Q: The target is an aspartyl protease from unclassified Euryarchaeota.

Target sequence: MGIVHCNATLFSPDRSRSAAIELLVDTGSTLTWVPEEIATELGVRPSGIGEFQTGDGKTIHRPIGEAPLEVAGRRLTVPIAFARPEDARVLGVTAMEILTLVVDPVTRSLSATGRYLFLRLAA

Starting nanobody, numbered sequentially along the chain: EVQLQASGGGLVQAGGSLRLSCAASRSVLSRFISGWYRQAPGKQRELVASILSGGYTIYPDSVKGRFAISRDNAENTVYLQMNSLKPEDTAVYYCNTKEFLGRPFWGQGTQVTVSS

A model of the two together, with the target as the first chain:
Amino acid sequence: MGIVHCNATLFSPDRSRSAAIELLVDTGSTLTWVPEEIATELGVRPSGIGEFQTGDGKTIHRPIGEAPLEVAGRRLTVPIAFARPEDARVLGVTAMEILTLVVDPVTRSLSATGRYLFLRLAA
Amino acid sequence: EVQLQASGGGLVQAGGSLRLSCAASRSVLSRFISGWYRQAPGKQRELVASILSGGYTIYPDSVKGRFAISRDNAENTVYLQMNSLKPEDTAVYYCNTKEFLGRPFWGQGTQVTVSS
Repeated sequence: MGIVHCNATLFSPDRSRSAAIELLVDTGSTLTWVPEEIATELGVRPSGIGEFQTGDGKTIHRPIGEAPLEVAGRRLTVPIAFARPEDARVLGVTAMEILTLVVDPVTRSLSATGRYLFLRLAA
Repeated sequence: EVQLQASGGGLVQAGGSLRLSCAASRSVLSRFISGWYRQAPGKQRELVASILSGGYTIYPDSVKGRFAISRDNAENTVYLQMNSLKPEDTAVYYCNTKEFLGRPFWGQGTQVTVSS
């Protein structure tokens, strides 16, 4: 499976300011990891501390929060982790689901379906 | 302590361009976050561009696509290229620089006036 990157735009909480970032698409990451300097300078404040298991089995802690993110023409507030310089910058699964993003296996590009699932039926 | 000297303001016709310069007194800009702000009479000072220590840039919607911030670390200077200028861009422009999470150092303002 090849490496897939995406161009994303991260917004301030009031959406009046933004920064372009490149993220690695990583379906193994729950959260989207954005550079802490960018998020902080946009005025995104942490809402808590997340515990993360890294690929080598170690546990790390990082600030977490939420921010508006635009990918493939769709923009909604998504949960984020504040990445230190040594951390990977990735588009995680929760952002992909919130923005309805799918990877085309042939072109290795992202697109938005625009459709959410709500399959609960009354018994 | 960092001292900043802003220059390059002036009078320009709508649709024109200007380039502002912000020279720092010390060789620190590669590690610092630098920004350009503007203040029109009766308005609050607002961010128009920021360049982060890693080179990422931040812009408000009002100038995105028209203004570009850049940094020359060898010259200890931050620039703001302003294109497609509009009368509403008329303001005093200020530069600043700071360490991440630090307090900013500010330069004196330079007047930009855009006539129709």

A: Every structure and binding effect described here is predicted by computation, not measured in a laboratory.

Q: With the starting nanobody as the template, what does Leu52Lys in CDR2 do?

A: The modelled interface deteriorates sharply. Leu52 rests against Glu37, Ile38 and Glu41 on a target helix, whereas the lysine candidate has no reliable placement. A positive charge might seem suited to the glutamates, but their carbon stems and Ile38 probably favor a nonpolar partner.

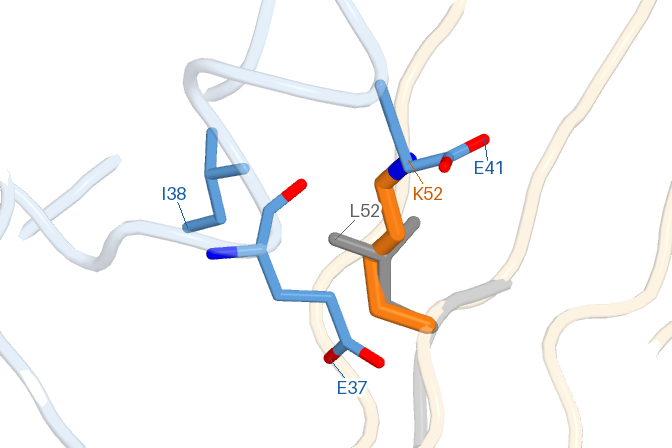
Leu52Lys laid onto the template's pose by target Glu37, Ile38 and Glu41, with the old side chain gray, the new one orange and target residues blue. The close-ups each come from a single predicted structure, whose polar contacts are dashed; some don't hold up in repeat predictions, and the text doesn't count them.

Q: What about Ser53Tyr, next door?

A: It comes out far behind in the prediction. Ser53 hydrogen-bonds to target Glu37 through both backbone and side chain. With tyrosine the binding arrangement is uncertain, perhaps because the long ring cannot put its hydroxyl where serine does.

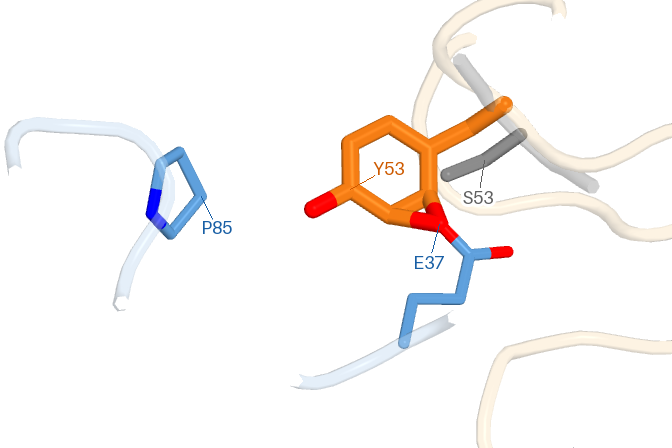
Ser53Tyr with target Glu37 and Pro85.

Q: How does Leu52Glu fare?

A: It is computed to be strongly unfavorable, and no dependable complex emerges. The substitution would put a negative charge by target Glu37 and Glu41, inviting repulsion. Since lysine also fares badly, losing leucine's nonpolar fit may matter more than the sign of the charge.

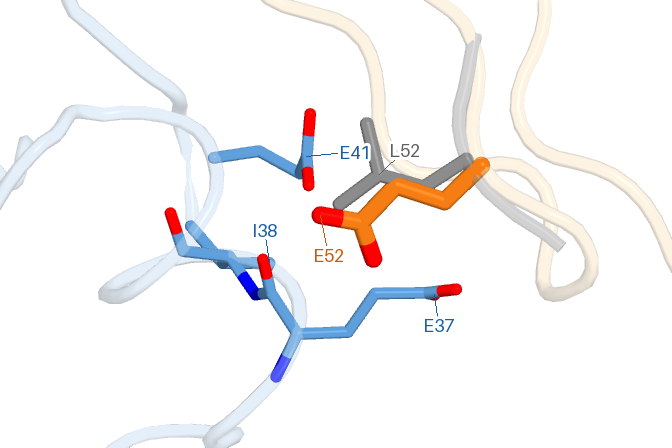
Leu52Glu laid onto the template's pose by target Glu37, Ile38 and Glu41.

Q: And Ile33Phe in CDR1?

A: This candidate scores far below the template. Ile33 lies against target Glu37 and Glu41, and with phenylalanine the prediction cannot settle on a position for the nanobody. The ring is hydrophobic too, but may be too bulky here.

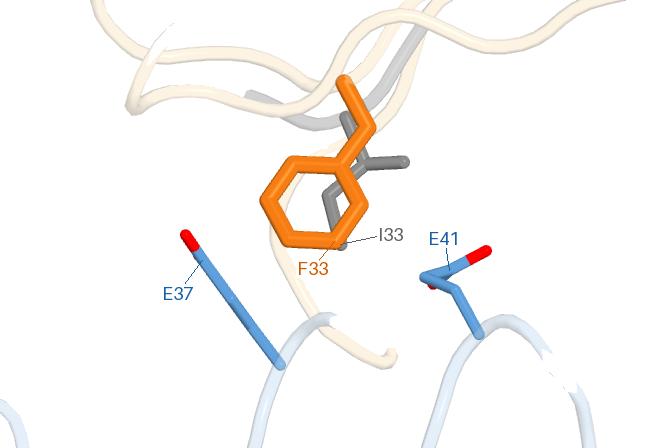
Ile33Phe with target Glu37 and Glu41.

Q: What happens with Tyr56Asn in CDR2?

A: The modelled interface improves, and this candidate becomes the template. Tyr56 touches target Ile21 and Ile38 and hydrogen-bonds to Arg89. Asparagine keeps only the Ile38 contact, but its amide forms a hydrogen bond to the backbone of target Ala20. That bond may be better placed than the one it replaces.

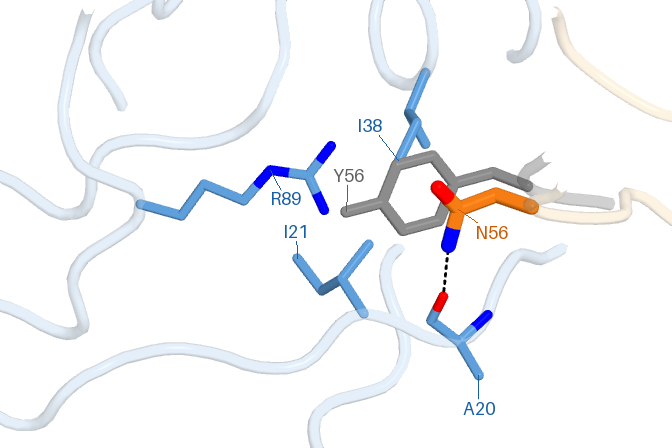
Tyr56Asn with target Ala20, Ile21, Ile38 and Arg89.

Q: On that template, what does Ser53Ala do?

A: It is expected to hurt. Alanine keeps the backbone hydrogen bond to target Glu37 but has no hydroxyl for the side-chain bond, and the binder's Leu52 also loses touch with target Glu41. Small size alone seems insufficient, so serine stays.

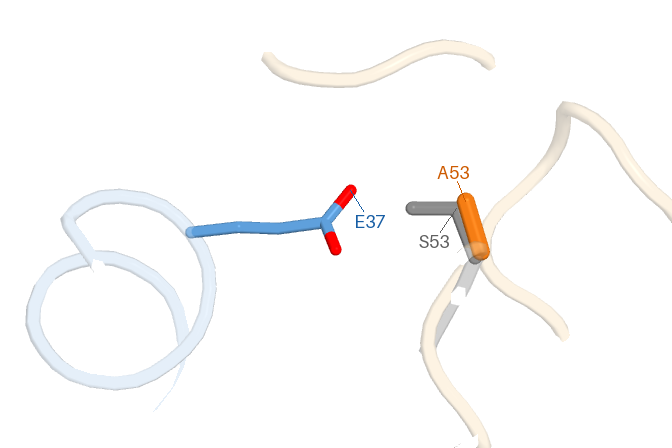
Ser53Ala with target Glu37.

Q: What about Phe100Lys in CDR3?

A: The prediction puts it far behind. Phe100 lies across target Glu36, Glu37 and Thr40, while the lysine candidate finds no trustworthy binding position. Charge attraction apparently cannot replace the broad surface of the ring.

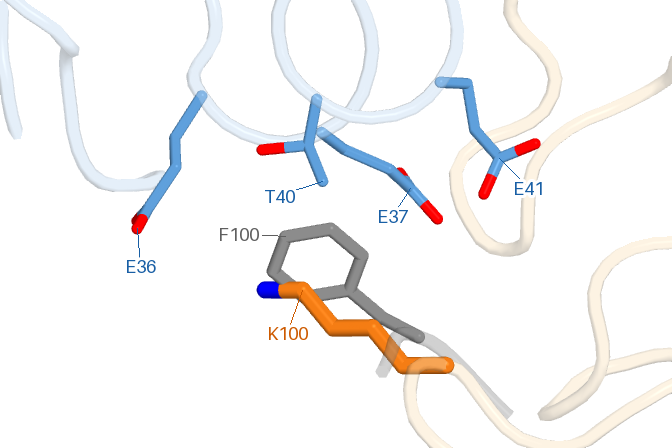
Phe100Lys with target Glu36, Glu37, Thr40 and Glu41.

Q: How does Ile58Thr in CDR2 compare?

A: It scores far below the template. Ile58 nestles against target Glu41 and Leu42, and with threonine the complex is poorly defined. Threonine is similarly branched but shorter and polar, so it probably covers that hydrophobic spot less well.

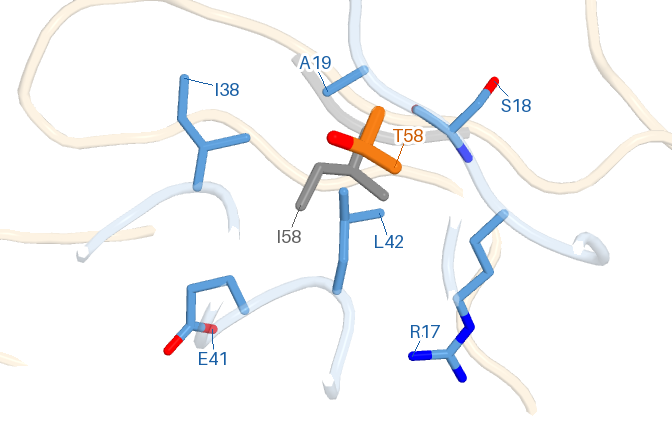
Ile58Thr laid onto the template's pose by target Ile38, Glu41 and Leu42.

Q: And Tyr59Glu, one residue along?

A: The computed result is essentially unchanged, so the template keeps tyrosine. Either residue makes a backbone-to-backbone hydrogen bond with Ser18 on a target strand, which needs no particular side chain. The binder's Asp61 gains some packing against target Ser16, without evident benefit.

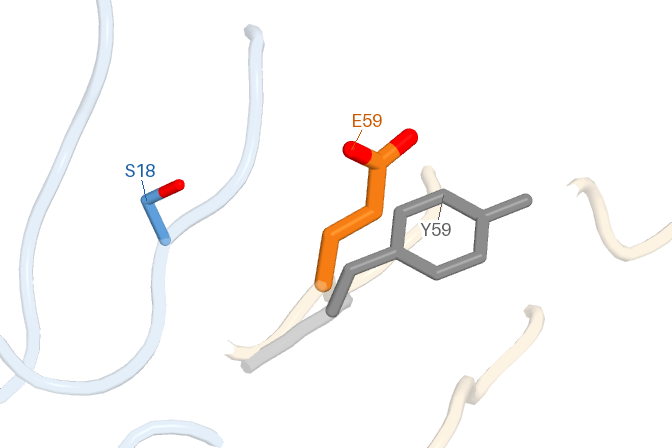
Tyr59Glu with target Ser18.

Q: What does Leu52Trp do?

A: It is expected to hurt badly. Leucine's fit against target Glu37, Ile38 and Glu41 gives way to an uncertain placement of the nanobody. Tryptophan is largely nonpolar, so the likely trouble is fitting its double ring against the helix.

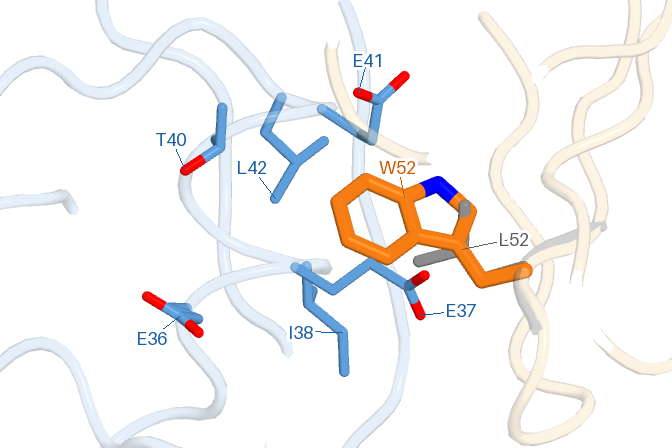
Leu52Trp laid onto the template's pose by target Glu37, Ile38, Glu41 and their neighbors.

Q: What about Asn56Trp?

A: It comes out ahead in the prediction and becomes the template. Asparagine's hydrogen bond to target Ala20 is lost, but tryptophan keeps the Ile38 contact and spreads onto Pro35 and Arg89. The binder's Gly54 also gains a backbone hydrogen bond to target Glu37. Broad packing and the added bond plausibly outweigh the loss. Size alone is no guide, since asparagine scores above the larger tyrosine.

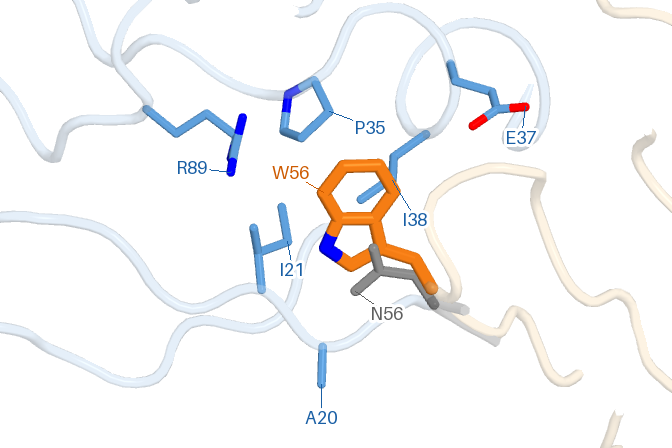
Asn56Trp with target Ala20, Pro35, Glu37, Ile38 and Arg89.

Q: With Trp56 in place, how does Tyr59Thr fare?

A: It scores about level with the template, and tyrosine stays. The main-chain hydrogen bond with target Ser18 persists, as it does with glutamate. Such different residues behaving alike suggests that this position contributes mainly its backbone.

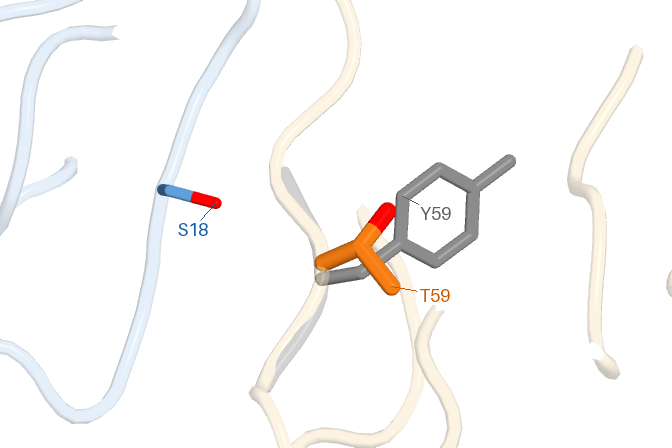
Tyr59Thr with target Ser18.

Q: And Phe100Leu?

A: The modelled interface deteriorates. Leucine still touches target Thr40 but loses phenylalanine's contacts with Glu36 and Glu37. The binder's Leu101 now reaches Thr40 as well, without making up the difference. A smaller hydrophobic side chain seems to do only part of the ring's job.

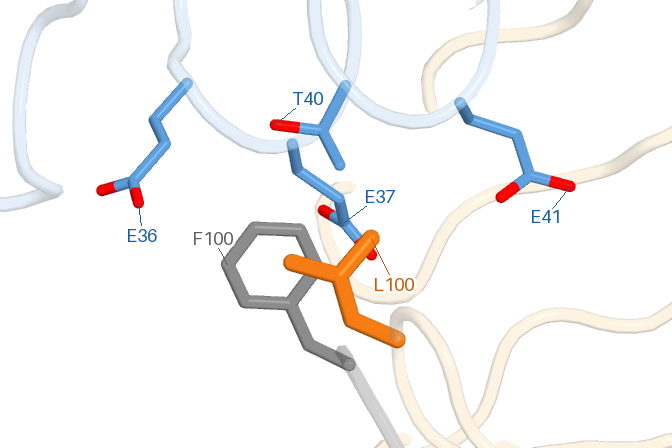
Phe100Leu with target Glu36, Glu37, Thr40 and Glu41.

Q: What happens with Phe100Arg?

A: It is computed to be strongly unfavorable. The packing on target Glu36, Glu37 and Thr40 disappears, and arginine merely grazes Glu41. The binder's Ile33 also loses contact with target Glu37. As with lysine, nearby acids do not appear to make a good home for a positive charge.

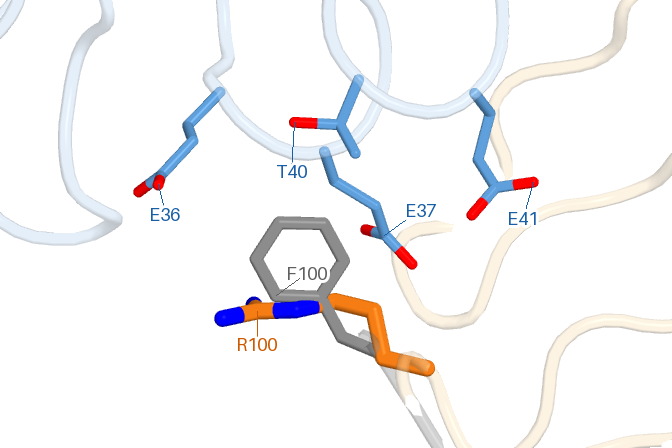
Phe100Arg with target Glu36, Glu37, Thr40 and Glu41.

Q: How does Trp56Val compare?

A: Valine scores below tryptophan. It retains the contact with target Ile38 but not those with Pro35 and Arg89, and the binder's Gly54 loses its hydrogen bond to target Glu37. This supports the idea that tryptophan's reach helps, both directly and by positioning the loop.

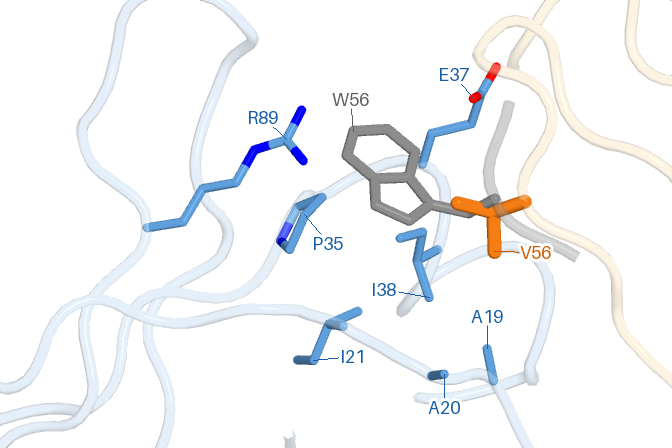
Trp56Val with target Pro35, Glu37, Ile38 and Arg89.

Q: What does Ile33Thr do?

A: The candidate falls far behind in the prediction. Threonine forms a hydrogen bond to target Glu37 but gives up isoleucine's packing on Glu37 and Glu41, apparently a poor trade. Taken with phenylalanine, this points to a need for a medium-sized nonpolar side chain.

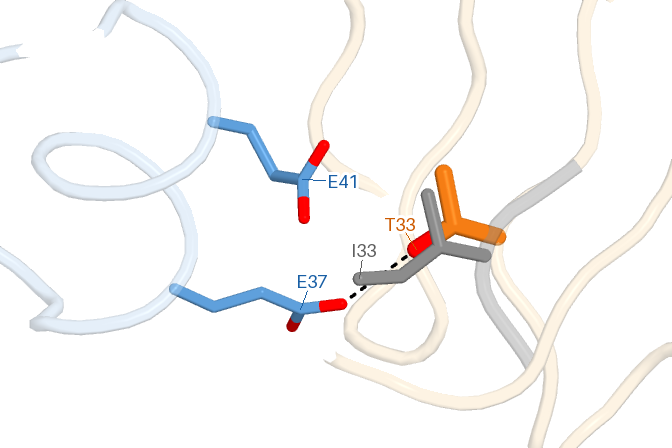
Ile33Thr with target Glu37 and Glu41.

Q: And Leu52Ile?

A: The modelled interface deteriorates sharply. Isoleucine touches the same target residues as leucine, Glu37, Ile38 and Glu41, though the binder's Gly54 loses its backbone hydrogen bond to Glu37. Branching closer to the backbone may shift the loop, but the contacts do not fully explain so large a drop.

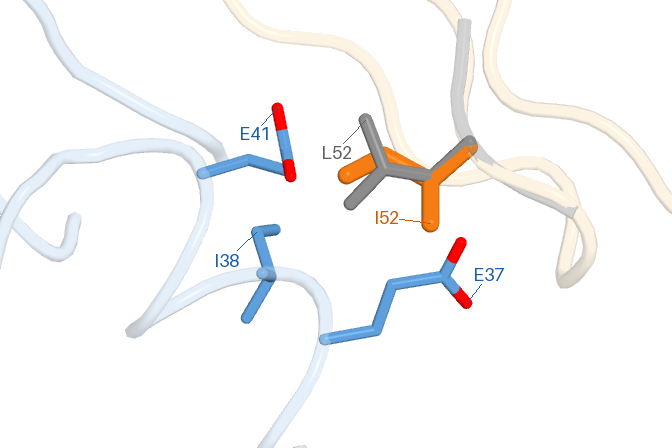
Leu52Ile with target Glu37, Ile38 and Glu41.

Q: Which design is best overall?

A: It is the template with Trp56, reached through asparagine and differing from the start only by Tyr56Trp. It scores far above the starting nanobody, and its interface is predicted with confidence.

Final sequence: EVQLQASGGGLVQAGGSLRLSCAASRSVLSRFISGWYRQAPGKQRELVASILSGGWTIYPDSVKGRFAISRDNAENTVYLQMNSLKPEDTAVYYCNTKEFLGRPFWGQGTQVTVSS

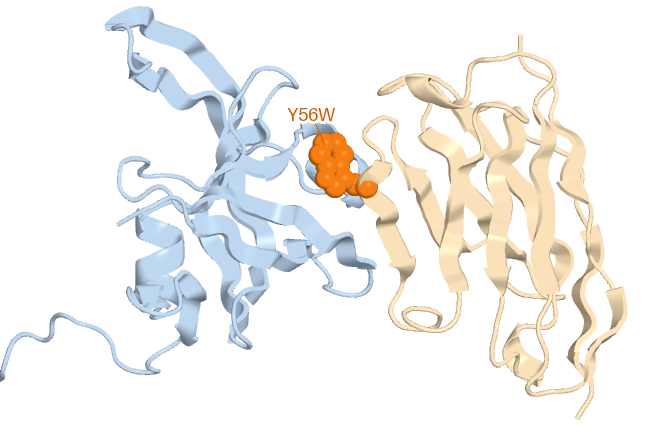
The whole final complex, with the target pale blue, the binder pale orange and the Tyr56Trp side chain as orange spheres.

Q: What does this target want from a binder?

A: The predictions favor close-fitting nonpolar cover on the target helix from Glu36 to Leu42, acidic though it is. On the binder, that means Ile33 and Leu52 against Glu37 and Glu41, Ile58 against Glu41 and Leu42, and the ring of Phe100 over Glu36, Glu37 and Thr40. Position 56 does best with tryptophan spanning the target's Pro35, Ile38 and Arg89.

Polar contacts complete the modelled interface. The binder's Ser53, favored for its small size and hydroxyl, joins the Gly54 backbone in bonding to target Glu37, and binder position 59 pairs its backbone with target Ser18 while tolerating varied side chains. The binder's Lys98 forms a salt bridge with target Glu41, and its framework residues Leu47, Asp61 and Lys64 meet target Arg17, Ser16 and Ser18 respectively, though these go untested by substitution.

The predictions argue against charges at binder positions 52 and 100, bulky rings at 33, 52 and 53, threonine at 33 and 58, and smaller side chains in place of Trp56, Phe100 or Ser53. At position 52, even leucine's isomer is expected to hurt, so shape appears to matter as much as hydrophobicity.